# A nanobody against a HigB family toxin

A leucine in the loop at the target's tail is the most distinctive residue of this site, and several residues of the starting nanobody gathered around it. The target is a HigB family toxin of a type II toxin-antitoxin system, from the FCB group of bacteria.

Target sequence: MRVISRKPLNEFARLYPDSQPGLSAWWKIMKAKSYERPSALKRDFPSASFIGGETTVFNIGGNKYRLVANIVYTMRTVFVEGVYTHIEYDRLTRAGLLGS

Starting nanobody: QVQLVESGGGPVEAGGSLRLSCAASGRTSGIQAMAWFRQAPGKEREFLSVLDYVLDTISIADSVKGRFTMSRDPAKITVYLQMNGLKPEDTAVYYCAAQKRQNFGPLTRPEDYSDWGQGTQVTVSS

Predicted complex (target, then binder):
Amino acid sequence: MRVISRKPLNEFARLYPDSQPGLSAWWKIMKAKSYERPSALKRDFPSASFIGGETTVFNIGGNKYRLVANIVYTMRTVFVEGVYTHIEYDRLTRAGLLGS
Amino acid sequence: QVQLVESGGGPVEAGGSLRLSCAASGRTSGIQAMAWFRQAPGKEREFLSVLDYVLDTISIADSVKGRFTMSRDPAKITVYLQMNGLKPEDTAVYYCAAQKRQNFGPLTRPEDYSDWGQGTQVTVSS
């Protein structure tokens, strides 16, 4: 997949260094693979959540972190929305700022 | 598209107060922050305040600290700018802005924001 961009992953890993292995693994898989549909992605990422629109949520470092992306399968492109702690993710959910 | 609609601007006497509102609608998913800027005639856009939804923090520019306060509606994607002790120098178009991609910087530059309202005029008479 074309991934836009690695910058939020690098900045988040600087603040939360134990996220680095999980984020690097996610990046490596996304750059190496081309997913045509959500079911193909779900095979490599069984714990991924599809929360409306084109929004997909990945668990990083077990349940500690969330990577949120918009995936346009027709373009083979992944747009990183952000990387959050589970507390930050829950805050955005309660504010209605995640998903459609 | 996110739509941002400012309201509450208008004429006001020096020393007076105004409360601006900005409501976000449409594709609000992915909003990380909402901010207030202003632009006086012949000047560049000036940062005033930002609400960071991820960190749950509010920052206010030093130039208006103590006179302006930012707040939010807990039930809606709506932010407010309370402006007290208004001066003729505060005369400007006031803009609401939203950021939709995570940015770990201070969020004080217009380039940090992807979506903008049309602005509301504030005119402070002496």

All structures, gains and losses described here were computed, and none was measured. Numbering is sequential along each chain and follows no antibody scheme.

That leucine, the target's Leu97, met the binder's CDR1, CDR2 and framework. CDR2 also lay against the target's helix bearing Glu88, Arg91 and Leu92, while CDR3 reached a strand and a helix near the N-terminus. Every replacement was made in the binder, on the running best.

## 1. Leucine in place of Asp56

Asp56, in CDR2, packed against the target's Arg91. The mutant was classed as affinity-reducing in the prediction and was dropped. Leucine kept the contact, but a greasy side chain may be a poor neighbour for charged arginine.

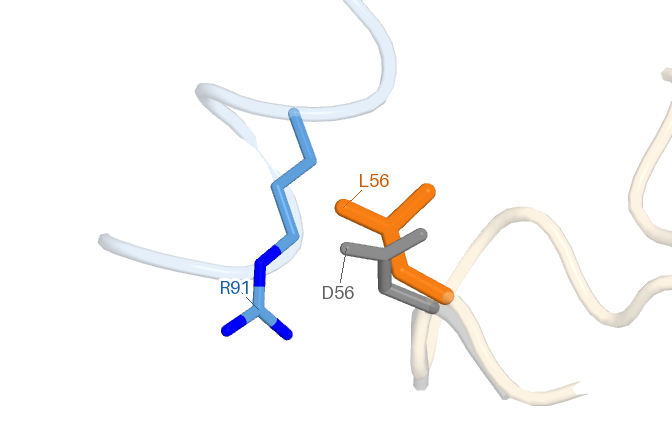
Leucine in place of Asp56 beside Arg91, with the old side chain gray, the new one orange and the target's residues blue. Throughout, dashed lines are the polar contacts of just the one model drawn; a bond that most other predictions lack is treated as absent in the text.

## 2. Phenylalanine in place of Gln32

Gln32, in CDR1, packed on the target's Tyr84 and hydrogen-bonded to it. The computed verdict was a severe impairment, and the complex could not be modelled reliably. Phenylalanine cannot make that bond, and its ring may have been too bulky.

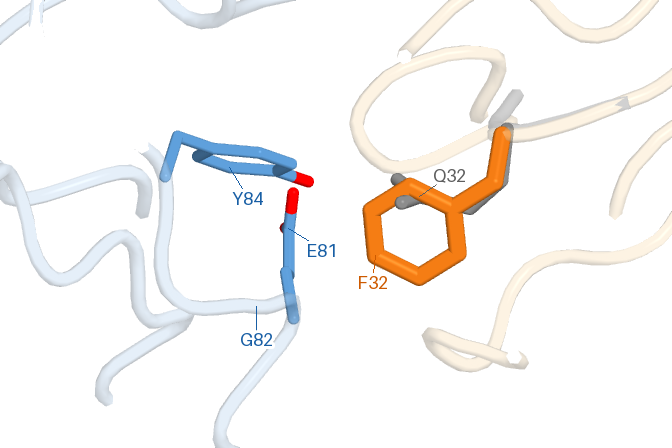
Phenylalanine in place of Gln32, near the target's Glu81, Gly82 and Tyr84.

## 3. Arginine in place of Ile31, lysine in place of Arg101

Ile31, in CDR1, rested on the target's Leu97, while Arg101, in CDR3, grazed the target's Phe79, Val80 and Glu81. Predicted binding was far worse than that of the running best. Arg31 only brushed Leu92 and Leu97, and Lys101 held no lasting contact. Lost hydrophobic packing is a plausible cause, though neither replacement was tested alone.

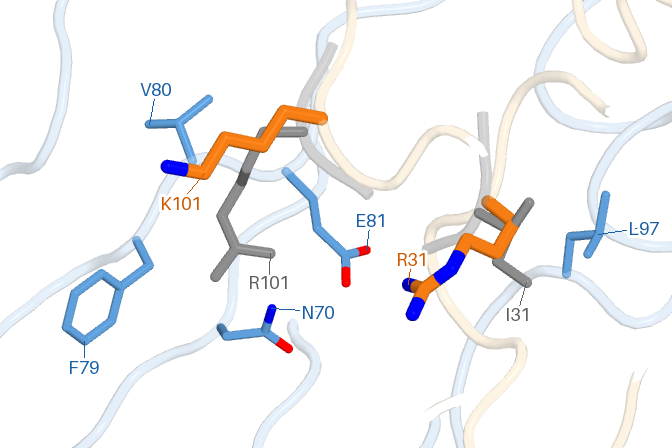
Arginine in place of Ile31 and lysine in place of Arg101, with the target's Phe79, Val80, Glu81 and Leu97.

## 4. Phenylalanine in place of Ile31, histidine in place of Phe104

Ile31 touched the target's Leu97, and Phe104, in CDR3, lay on the target's Pro8, Glu11, Phe12 and Leu15. This mutant was expected to associate much less readily, and no dependable pose emerged. Crowding at position 31 or a more polar ring on a largely hydrophobic patch could have been responsible.

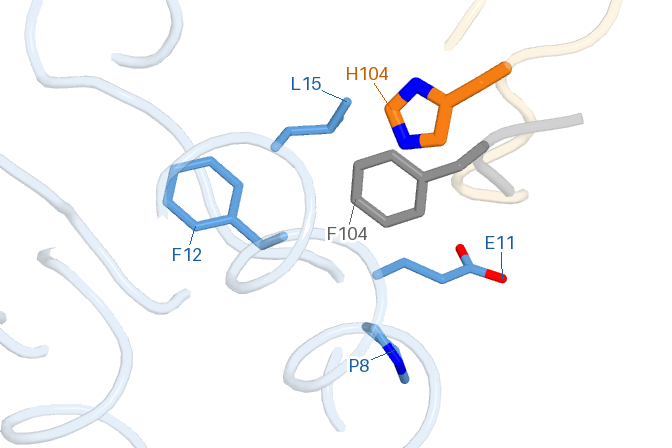
Histidine in place of Phe104, with the target's Pro8, Glu11, Phe12 and Leu15.

## 5. Arginine in place of Leu55, glycine in place of Asp56

In CDR2, Leu55 skimmed the target's Glu88 and Arg91, and Asp56 packed on Arg91. The pair was predicted to enhance affinity and became the running best.

Arg55 touched the same residues just as lightly, and Gly56 hardly met Arg91, so the contacts did not explain the gain. Arginine may suit the nearby glutamate, or glycine may have relaxed the loop, but their effects could not be separated.

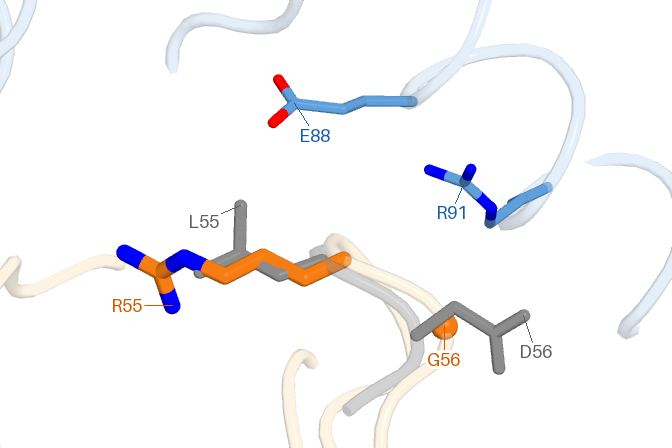
Arginine in place of Leu55 and glycine in place of Asp56, beside the target's Glu88 and Arg91.

## 6. Isoleucine in place of Tyr53

In the new running best, Tyr53 of CDR2 packed on the target's Ala95 and Leu97. The model pointed to a large impairment. Isoleucine kept Leu97 but lost Ala95, suggesting that hydrophobicity without the ring's reach was insufficient.

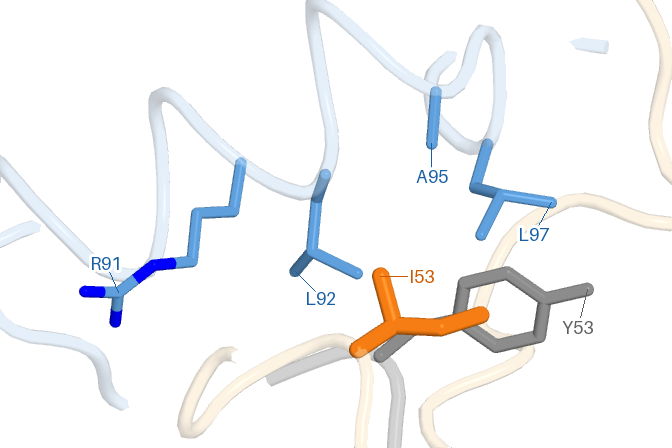
Isoleucine in place of Tyr53, with the target's Arg91, Leu92, Ala95 and Leu97.

## 7. Arginine in place of Tyr53

Here a long, charged side chain replaced the ring lying on the target's Ala95 and Leu97. Computed binding fell far below that of the running best, with no trustworthy placement of the binder. Charge probably suited this nonpolar surface poorly.

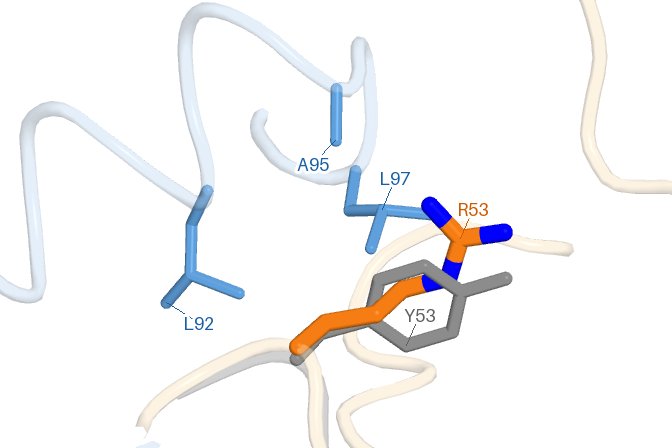
Arginine in place of Tyr53, near the target's Leu92, Ala95 and Leu97.

## 8. Asparagine in place of Tyr53

A small, neutral amide took over the position facing the target's Ala95 and Leu97. The mutant was predicted to associate less readily than the running best. Asparagine retained only Leu97, probably for lack of reach. The contacts did not show why it cost less than isoleucine.

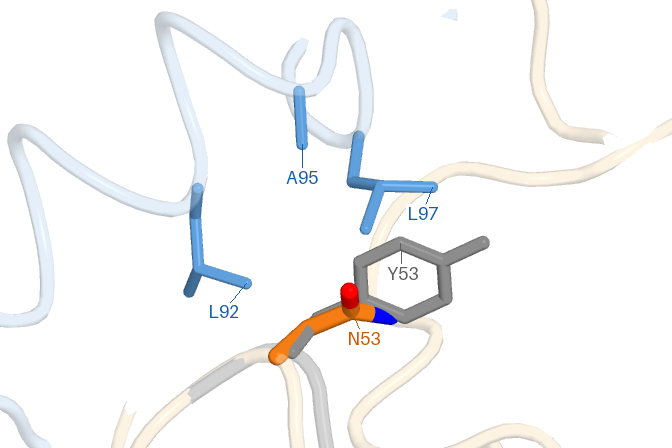
Asparagine in place of Tyr53, near the target's Leu92, Ala95 and Leu97.

## 9. Tyrosine in place of Val54

Val54, in CDR2, nestled among the target's Tyr84, Glu88 and Leu92, and its backbone hydrogen-bonded to Arg91. The prediction classed the mutant as strongly affinity-reducing and gave no credible pose. The ring probably exceeded the available space.

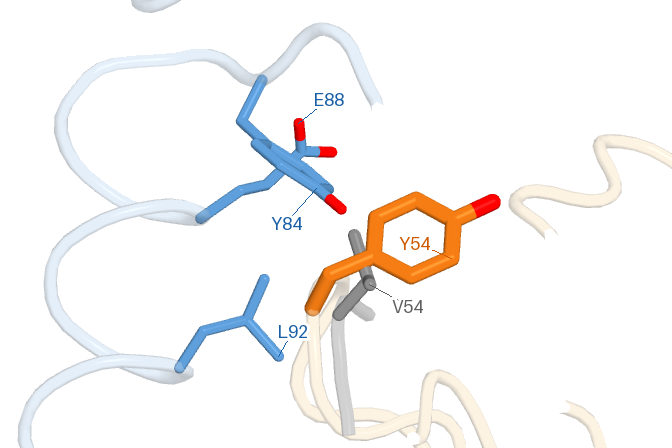
Tyrosine in place of Val54, among the target's Tyr84, Glu88 and Leu92.

## 10. Aspartate in place of Tyr53

This replacement put a short acid where tyrosine had covered the target's Ala95 and Leu97. The computed result was a heavy impairment. Only the Leu97 contact survived. Since the similarly sized asparagine cost less, charge against a nonpolar surface probably added a penalty.

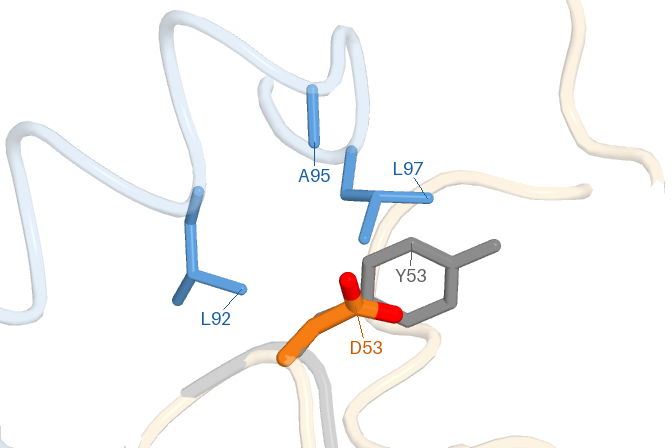
Aspartate in place of Tyr53, near the target's Leu92, Ala95 and Leu97.

## 11. Histidine in place of Gly30

Gly30, in CDR1, formed a backbone-to-backbone hydrogen bond with the target's Leu97. Predicted binding was worse than that of the running best. Histidine kept the bond and reached the target's Glu81, but the binder's Ile31 came off Leu97 and its Gln32 stopped packing on Tyr84. The new contact apparently did not repay those losses.

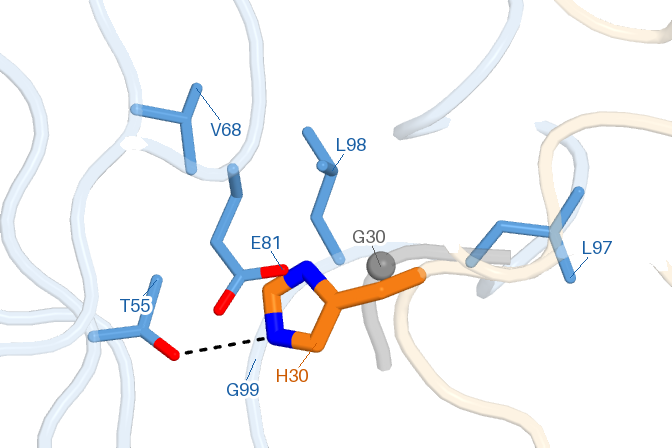
Histidine in place of Gly30, with the target's Val68, Glu81, Leu97 and Leu98.

## 12. Valine in place of Tyr53

A small, branched side chain replaced the ring spanning the target's Ala95 and Leu97. The mutant was expected to associate far less readily. Like isoleucine, valine touched Leu97 alone and was probably too short to cover both.

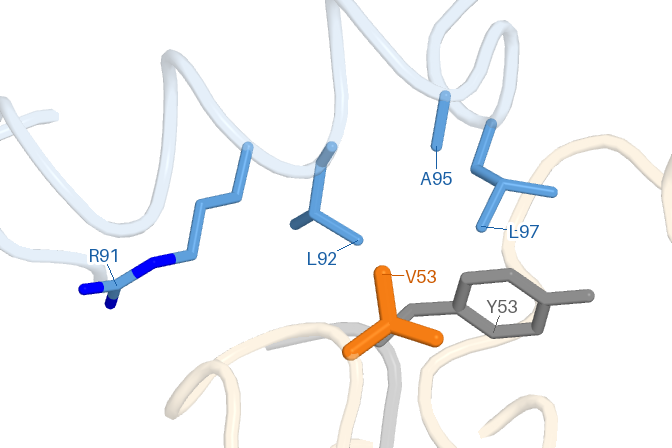
Valine in place of Tyr53, with the target's Arg91, Leu92, Ala95 and Leu97.

## 13. Leucine in place of Gly30

Gly30 offered only its backbone bond to the target's Leu97. This mutant was classed as affinity-enhancing in the prediction and became the running best.

Leucine preserved the bond and packed on the target's Val68, Glu81, Tyr84 and Leu98. The binder's Ser29 lost its hydrogen bond to the backbone of Gly99, and its Gln32 lost both bond and packing with Tyr84. Filling a mostly hydrophobic recess, which histidine had not done, apparently outweighed these losses.

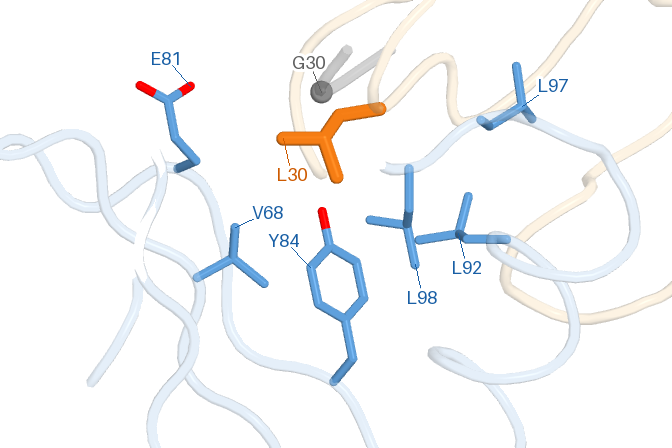
Leucine in place of Gly30, among the target's Val68, Glu81, Tyr84, Leu97 and Leu98.

## 14. Asparagine in place of Ser29, tyrosine in place of Arg55

Ser29, in CDR1, now only grazed the target's Leu97 and Gly99, while the backbone of Arg55 hydrogen-bonded to the target's Arg91. The model indicated a severe impairment and could not settle on a pose. Either replacement may have disturbed its loop, but the cause remained unresolved.

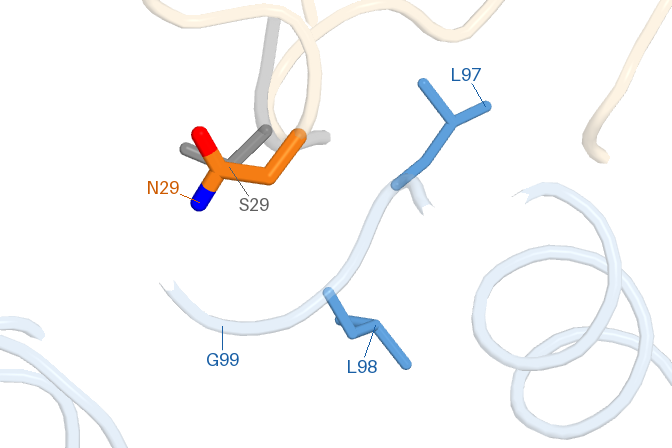
Asparagine in place of Ser29, laid onto the earlier design's pose beside the target's Leu97, Leu98 and Gly99.

## 15. Isoleucine in place of Val54

This replacement added one carbon to the valine packed against the target's Tyr84, Glu88 and Leu92. Computed binding was far worse than that of the running best. All those contacts remained, as did the backbone bond to Arg91, so they offered no explanation. The fit may have been too tight for any growth.

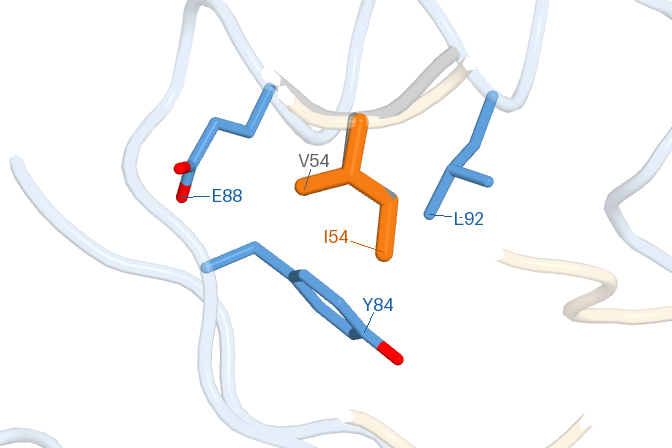
Isoleucine in place of Val54, among the target's Tyr84, Glu88 and Leu92.

## 16. Leucine in place of Val54

Leucine also added a carbon facing the target's Tyr84, Glu88 and Leu92, but branched farther from the backbone. The mutant was predicted to associate much less readily. The contacts were again unchanged, and failure with both shapes suggested a limit on size.

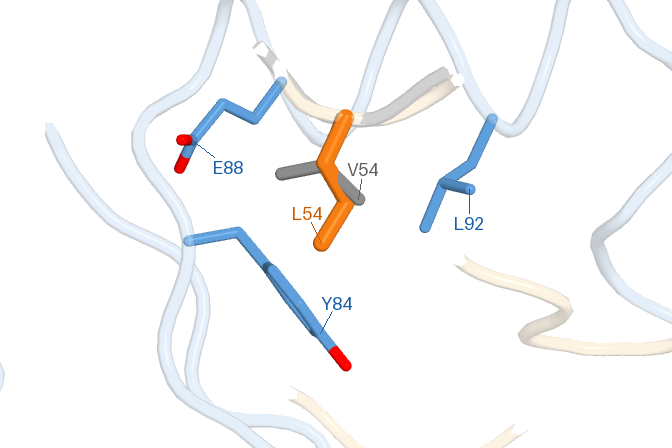
Leucine in place of Val54, among the target's Tyr84, Glu88 and Leu92.

## 17. Serine in place of Ile31, phenylalanine in place of Tyr53

Both original residues packed on the target's Leu97, and Tyr53 also on Ala95. The pair was predicted to reduce affinity sharply.

Ser31 only brushed Leu92 and Leu97, and Phe53 lost Ala95. Elsewhere, the binder's Leu30 left Glu81 and its Arg55 lost the backbone bond to Arg91. Tyrosine's hydroxyl may matter, but the shrinkage at position 31 could equally have loosened the interface.

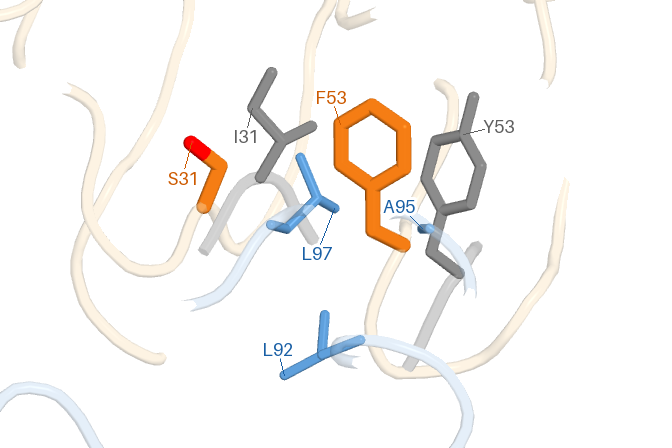
Serine in place of Ile31 and phenylalanine in place of Tyr53, with the target's Leu92, Ala95 and Leu97.

## 18. Valine in place of Tyr53, with Leu30 present

Tyr53 still covered the target's Ala95 and Leu97 in the running best. Valine was again computed to be a large impairment, this time without a reliable pose. The packing added by Leu30 apparently could not substitute for the tyrosine.

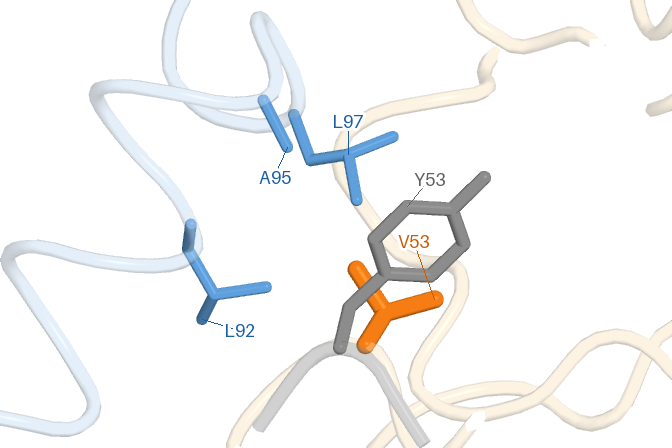
Valine in place of Tyr53, laid onto the earlier design's pose near the target's Leu92, Ala95 and Leu97.

## 19. Tryptophan in place of Val54

The largest side chain went where valine met the target's Tyr84, Glu88 and Leu92. Predicted binding was far worse than that of the running best, and no convincing complex formed in the model. Crowding was again the likely reason.

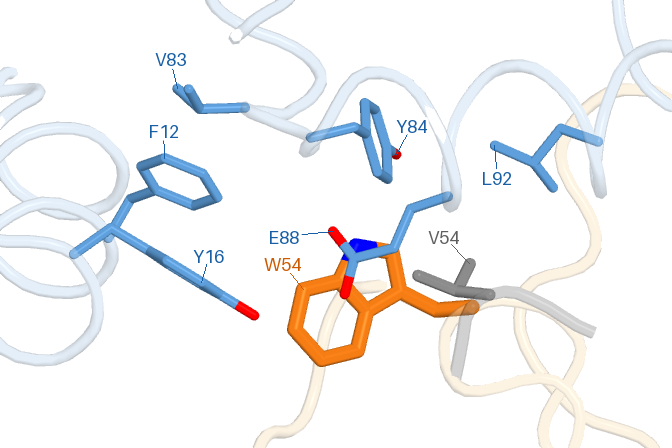
Tryptophan in place of Val54, with the target's Phe12, Tyr16, Val83, Tyr84, Glu88 and Leu92.

## What the target wants

The best design overall came from mutant 13 and carried Leu30, Arg55 and Gly56. It was predicted to bind better than the start, with moderate confidence in its modelled interface.

Final nanobody: QVQLVESGGGPVEAGGSLRLSCAASGRTSLIQAMAWFRQAPGKEREFLSVLDYVRGTISIADSVKGRFTMSRDPAKITVYLQMNGLKPEDTAVYYCAAQKRQNFGPLTRPEDYSDWGQGTQVTVSS

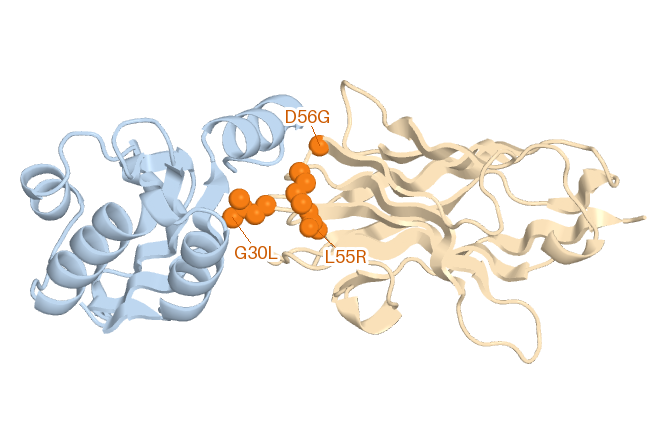
The final complex, with the target pale blue, the binder pale orange and the side chains that differ from the start as orange spheres.

The predictions favoured a hydrophobic collar around the target's Leu97, made of the binder's Ile31, Tyr53 and framework Ile77. Tyrosine, which also reached Ala95, outperformed every single replacement at position 53. Ile31 was changed only in pairs, and Ile77 never.

At binder position 30, the predictions favoured leucine, filling the recess by the target's Val68, Tyr84 and Leu98 while keeping the backbone bond to Leu97. At position 54 they favoured valine over every larger residue tried. Arg55 and Gly56 were supported only as a pair.

In CDR3, Phe104 covered the target's Glu11, Phe12 and Leu15, and Gln102 packed on Gly82 and hydrogen-bonded to the backbone of Val83. Both seemed worth keeping, although neither was tested alone.

The predictions argued against extra bulk at binder position 54, short or charged side chains at 53, histidine at 30, phenylalanine at 32 and leucine at 56.